# Designing a nanobody for an Amycolatopsis lipoyl-binding domain-containing protein

Target, a lipoyl-binding domain-containing protein from Amycolatopsis: MESGIRVSVESAEPALAGTVVCVVRCLGGPVSVGDVFELATLEHDADAPIDLRVTSIQRYDHAVDSLEPPHTAKLELKGQGMSLLARARELRGSAGAGHAGFCRWSGS

Starting nanobody, numbered sequentially along the chain: QVQLQESGGGLVQPGGSLRLSCAASGTTSRIRGGGWYRQAPGKERELVASILRDGEAAYAESVEGRFTISRDNVKNTLYLQMNSLKPEDTAMYYCRDRVTGSWGQGTQVTVSS

Computed backbone of the complex, before any changes:
Amino acid sequence: MESGIRVSVESAEPALAGTVVCVVRCLGGPVSVGDVFELATLEHDADAPIDLRVTSIQRYDHAVDSLEPPHTAKLELKGQGMSLLARARELRGSAGAGHAGFCRWSGS
Amino acid sequence: QVQLQESGGGLVQPGGSLRLSCAASGTTSRIRGGGWYRQAPGKERELVASILRDGEAAYAESVEGRFTISRDNVKNTLYLQMNSLKPEDTAMYYCRDRVTGSWGQGTQVTVSS
């Protein structure tokens, strides 16, 4: 179950607590709270490194835990590269399978 | 509970090369996405390179064309090949496992004549 996370960025604006809120469409997922975006594709097709963690996901003004394609949501993001989001077209990261891998059944 | 150990730093003349390694241990989970950061004295830690699980990478403008990030999933090791080193590259270099947020201890790179 190792697919990357990928969203298109429709808009981005600074928010309180030093975060950025982005309106995104999920292109590859699911995207979960706690997942990390690692690469941004900017408007001039340049790729930039980022380290942006999803701190919340909202759909229809309600917090949700995950976002699947083809749905849209507001993502709250924090970390390195927030200033690039105004120029970003797409964000990508490795899948959150690290949670699944670390949370494997430990019973015998 | 990933433990990360950077290595490969050292003293090098301008124009020289170094290859940094970041080995992960302490769990069967792999470094899936990864990044190299650096921190010069008196400055904030900055992200210099990222790599996705599929091998696609991106670089800070200051190092693009000179540094190459790569990953060996079998050895669970992240690499940074640094060529054409400049005095401005002098810093403590860190890797980070972005799934767990773990940091390594760092390896010093010093570029001076």

Nothing here was measured; all structures and effects on binding are model predictions.

## The CDR2 strand and CDR3

Problem: The starting nanobody is the incumbent, or best design so far. How does A58V in CDR2 compare?

Solution: It is predicted to bind far worse, with no reliable placement on the target. Binder A58 nestles against target L39, D47, A48 and P49, a space probably too tight for branched valine.

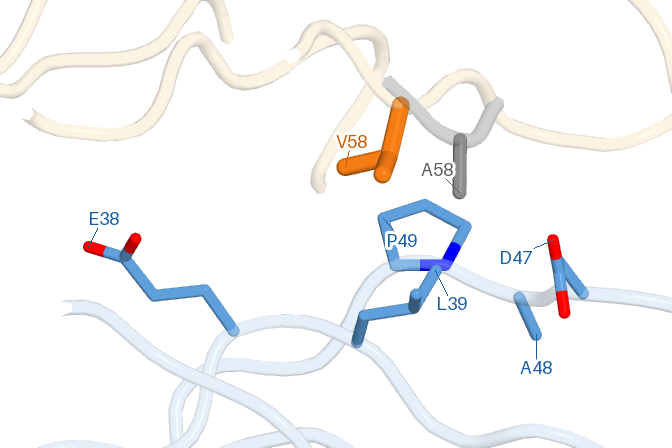
Binder A58V near target L39, D47, A48 and P49, with the old side chain gray, the new one orange and target residues blue. Each close-up shows one of several predicted models, with close polar atoms joined by dashes; the text counts only contacts that most of the models share.

Problem: What does R96N do in CDR3?

Solution: Predicted binding stays about the same, and the change is not kept. Binder R96 forms a salt bridge with target D51, which asparagine only grazes. The bridge seems dispensable, perhaps because binder Y37 and R98 also engage D51.

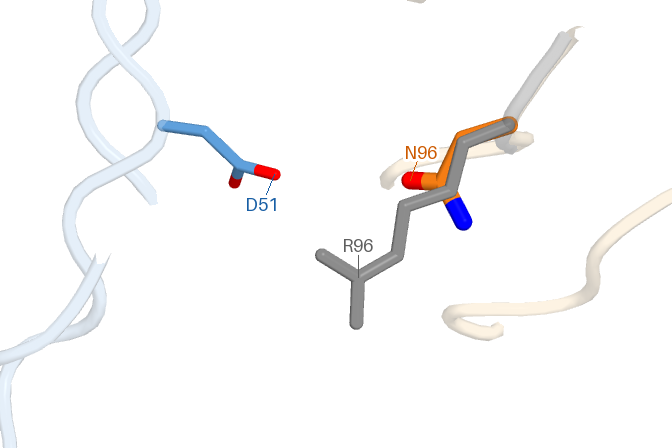
Binder R96N beside target D51.

Problem: How does V99E, also in CDR3, fare?

Solution: The model expects far worse binding and cannot settle on a complex. Binder V99 has no stable target contact, so lost contacts do not explain this.

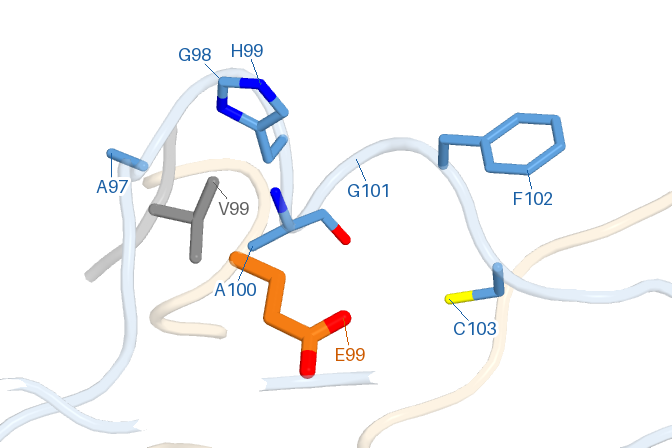
Binder V99E near target residues A97 to C103.

## CDR3 position 98 and accompanying sites

Problem: What follows from R32K/R98F/T100S, in CDR1 and CDR3?

Solution: This design is predicted to bind far worse, and its position becomes uncertain. In the incumbent, R98 packs against and forms salt bridges with target E38 and D51, while R32 hydrogen-bonds through its backbone to target S94. Binder T100 makes no lasting contact. Phenylalanine cannot pair with acids, making R98F a plausible but unisolated cause.

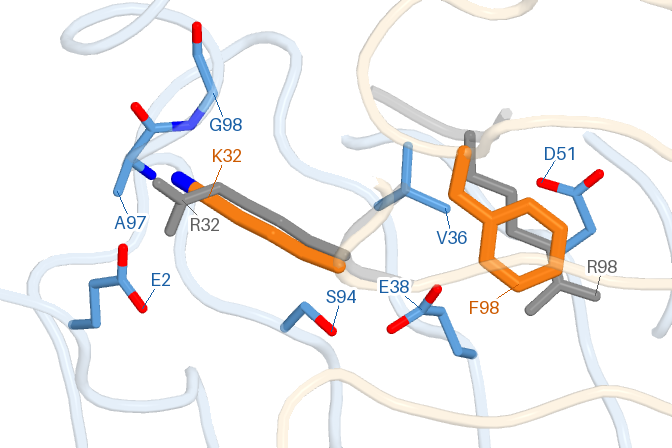
Binder R98F and R32K overlaid on the incumbent's pose, near target V36, E38, D51 and S94.

Problem: How does R32K/A57L/R98F, spanning all three CDRs, compare?

Solution: Predicted binding is far worse, without a dependable complex. Binder A57 only brushes target L39. Suspicion falls on the changes shared with the previous design, though neither is tested alone.

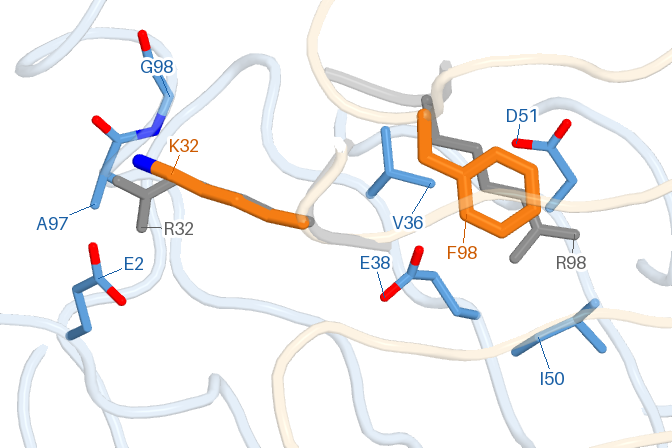
Binder R98F and R32K overlaid on the incumbent's pose, near target V36, E38, I50 and D51.

Problem: What about S29T/A57G/R98Y, one change in each CDR?

Solution: The design is predicted to bind far worse and finds no clear seat. Binder S29 has no steady contact, and glycine at 57 may loosen CDR2. Tyrosine at 98 can hydrogen-bond, but lacks the charge that complements target E38 and D51.

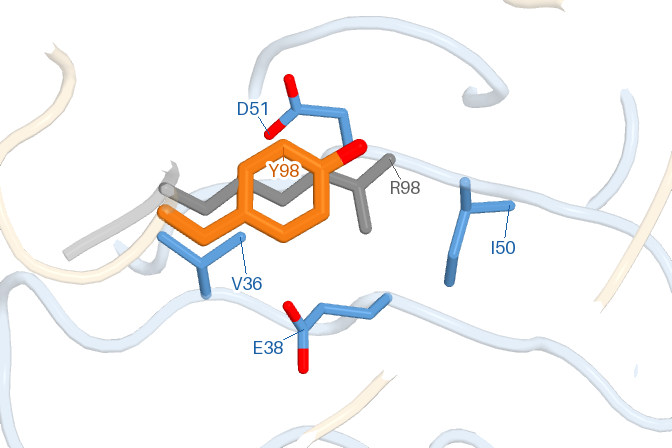
Binder R98Y overlaid on the incumbent's pose, near target V36, E38, I50 and D51.

Problem: How does S50Y/I51V/R98A, in CDR2 and CDR3, perform?

Solution: Far worse binding is expected, with no trustworthy arrangement. Binder S50 hydrogen-bonds to the backbone of target E38 and rests on P49, where tyrosine may not fit. Binder I51 hardly meets E38. Every R98 replacement fares badly, which suggests its charge matters, but each comes with other changes.

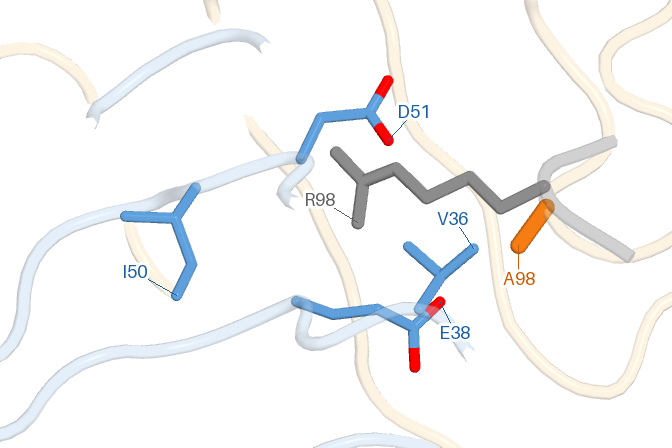
Binder R98A overlaid on the incumbent's pose, near target V36, E38, I50 and D51.

## CDR1 and the middle of the CDR2 hairpin

Problem: What is the effect of S29G/L52F/D97E, spread across the CDRs?

Solution: It is predicted to bind far worse, and the docking is uncertain. Of these binder positions, only L52 has steady contacts, lying against target E38, L39, R92 and G93. A rigid ring may fit there poorly, though this design cannot separate the causes.

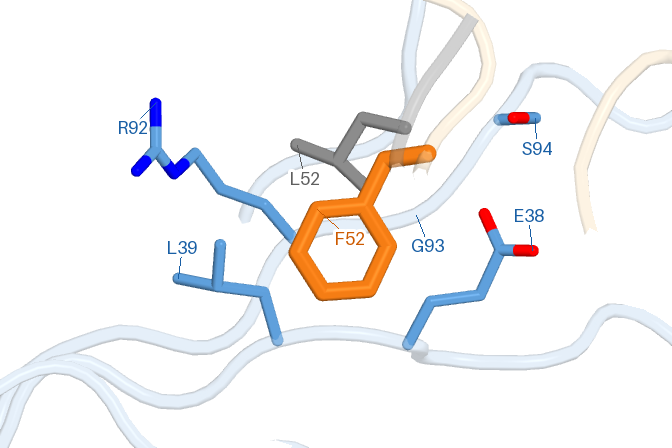
Binder L52F overlaid on the incumbent's pose, near target E38, L39, R92 and G93.

Problem: What does T27Y do in CDR1?

Solution: Predicted binding is essentially unchanged, so the incumbent stays. Neither side chain holds a target contact. Binder R32 gains a hydrogen bond to the backbone of target A95, without evident benefit.

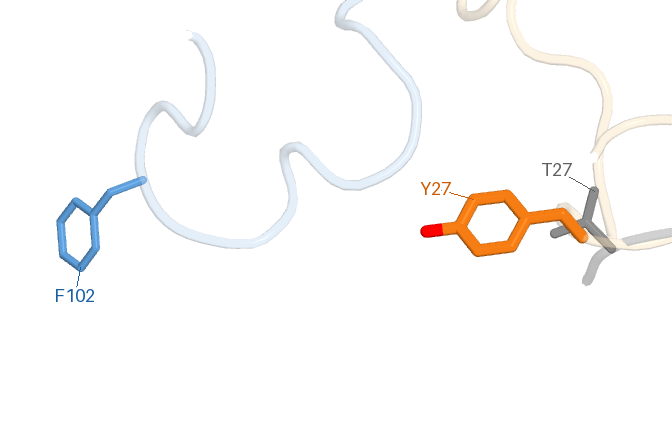
Binder T27Y with target F102.

Problem: How does L52A/E56V/V99G, in CDR2 and CDR3, compare?

Solution: The prediction is far worse binding, with no convincing complex. Alanine probably leaves much of binder L52's space empty. Binder E56 packs on target L39 and pairs with R92, a salt bridge valine cannot make. Glycine at 99 may add flexibility. The individual effects remain unresolved.

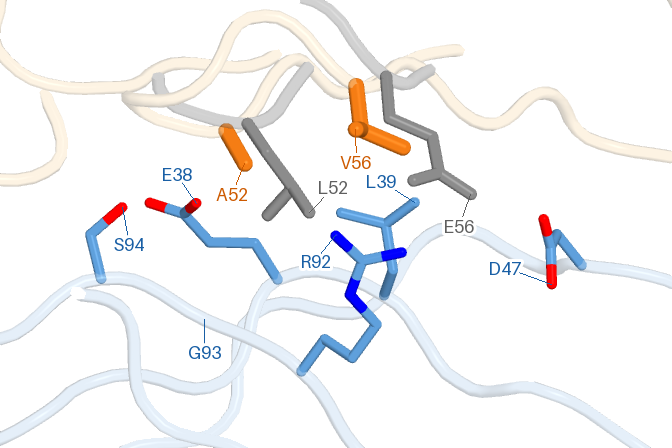
Binder L52A and E56V near target E38, L39, D47 and R92.

Problem: What happens with L52F alone?

Solution: It is predicted to bind far worse, and cannot be placed reliably. This change is therefore damaging by itself. The site formed by target E38, L39, R92 and G93 appears to need leucine's shape as well as its hydrophobicity.

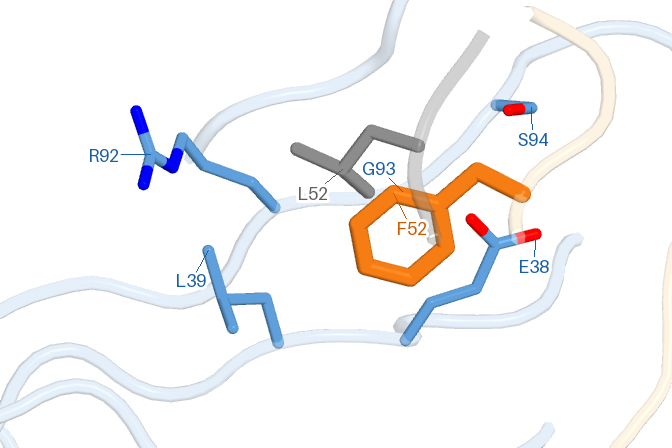
Binder L52F near target E38, L39, R92, G93 and S94.

Problem: How does Y59G, at the end of CDR2, fare?

Solution: Predicted binding is far worse, and the orientation is left in doubt. Binder Y59 only skims target D47 and P49, so contacts explain little. Glycine may destabilize the strand carrying binder A58.

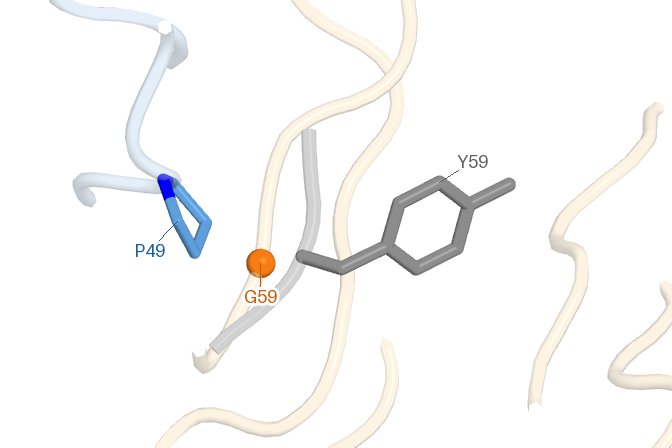
Binder Y59G overlaid on the incumbent's pose, beside target P49.

## The CDR2 turn and CDR1

Problem: What comes of T28I/R30N/R53L, in CDR1 and CDR2?

Solution: This design is predicted to bind better and becomes the incumbent. Binder positions 28 and 30 have no steady contacts before or after. Binder L53 keeps the backbone hydrogen bond to target S94 but loses arginine's packing and salt bridge with target E2. The contacts do not explain the gain, and no single change can take credit.

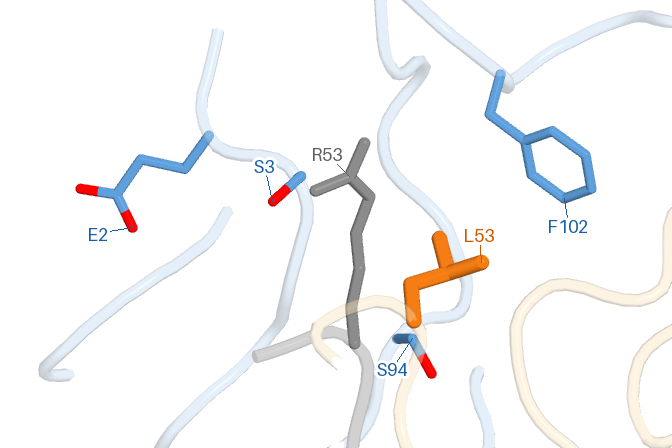
Binder R53L near target E2, S3, S94 and F102.

Problem: What does the charge reversal E56R do in CDR2?

Solution: The model predicts better binding, and the change is carried forward. Binder E56 pairs with target R92 but sits near the like-charged D47. Arginine instead forms a salt bridge with D47, hydrogen-bonds to T41, keeps the L39 packing and also packs on R92. These gains apparently outweigh the new repulsion from R92.

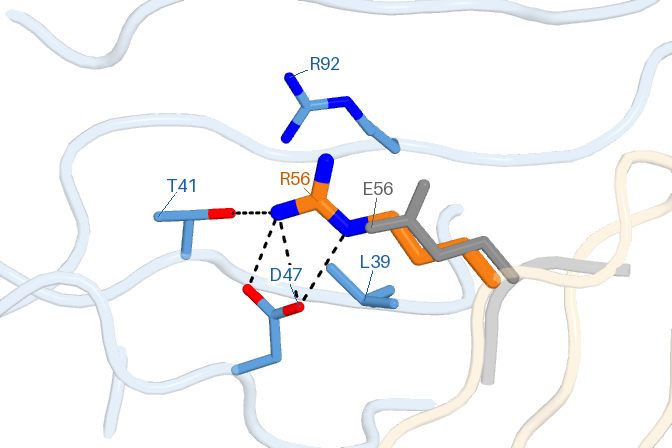
Binder E56R among target L39, T41, D47 and R92.

Problem: How does S29T alone, in CDR1, compare?

Solution: It is predicted to bind about as well, and is not adopted. Binder position 29 stays without a stable contact. Packing between binder framework L47 and target Q80 appears, to little effect.

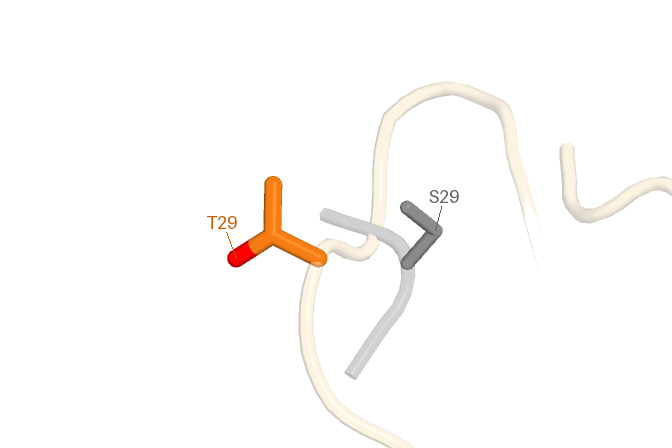
Binder S29T, with no target residue close enough to draw.

Problem: What is the result of S29T/I31K/R32Y, all in CDR1?

Solution: The design is predicted to bind far better and takes over as incumbent. Binder I31 has no steady contact, whereas K31 forms a salt bridge with target D35, packs on A95 and shares a backbone-to-backbone hydrogen bond with it. In the outgoing incumbent, R32 scarcely reaches target S94; Y32 hydrogen-bonds to the backbone of V36 and packs on V36, E38 and A95. Packing on target Q80 shifts from binder Y37 to L47. Since S29T alone is neutral, K31 and Y32 probably supply the gain by anchoring CDR1, in unknown shares.

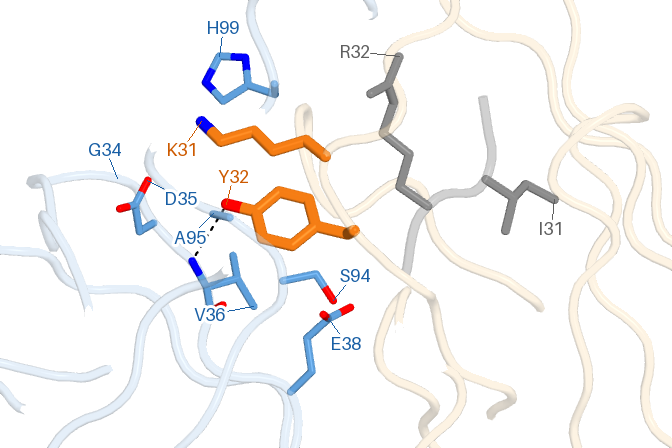
Binder R32Y and I31K near target D35, V36, E38, S94 and A95.

Problem: How does S50R/L53Q/D54Y, all in CDR2, fare?

Solution: Far worse binding is predicted, with no well-defined complex, and the incumbent stands. Binder L53 now packs on target S94 as well as bonding to it, and D54 lies near the like-charged target E2. Any relief from removing that charge is not enough. Arginine at 50, like tyrosine earlier, may crowd target E38 and P49, but neither is tested alone.

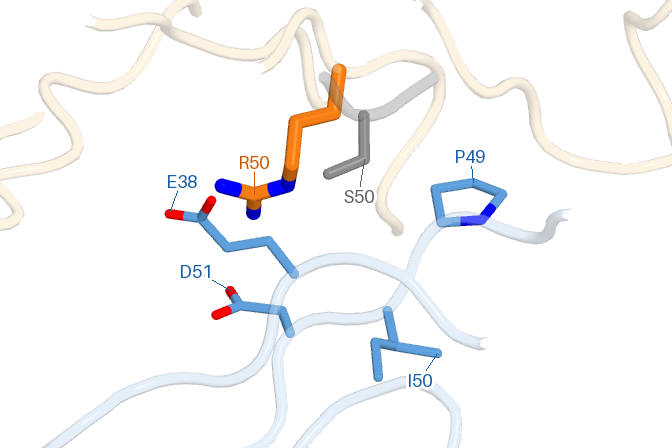
Binder S50R near target E38, P49, I50 and D51.

## The whole interface

The best design carries T28I/S29T/R30N/I31K/R32Y/R53L/E56R. It is predicted to bind far better than the start, through a confidently modelled interface.

Final sequence: QVQLQESGGGLVQPGGSLRLSCAASGTITNKYGGGWYRQAPGKERELVASILLDGRAAYAESVEGRFTISRDNVKNTLYLQMNSLKPEDTAMYYCRDRVTGSWGQGTQVTVSS

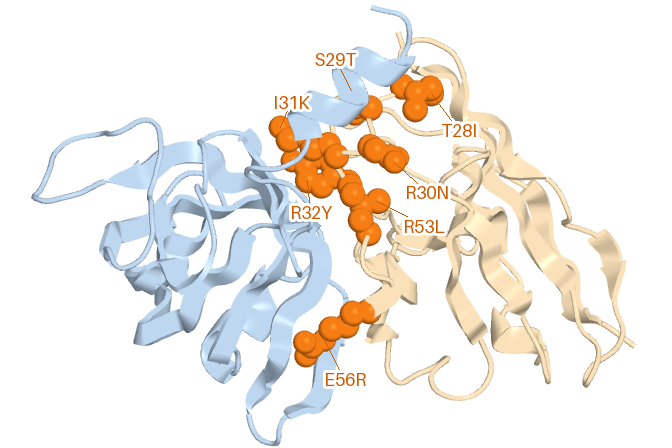
The final complex, with the target pale blue, the binder pale orange and side chains that differ from the start as orange spheres.

The predictions favor positive binder side chains facing the target's acids: K31 at D35, R56 at D47, and R98 at E38 and D51. The charge at binder 96 appears optional. They also favor an aromatic hydrogen-bond donor at binder 32, against target V36, E38 and A95.

The favored core stays as it starts: alanine at binder 58, leucine at 52 and small, polar serine at 50, against target E38, L39 and P49. Binder G33 and G34 add backbone hydrogen bonds to E38, while framework Y37 engages target D51 and L47 covers P49, I50 and Q80.

The predictions argue against extra bulk at binder 52 or 58 and, less certainly, against enlarging S50 or replacing R98. They also disfavor V99E and Y59G, so a residue with little target contact is not necessarily free to change.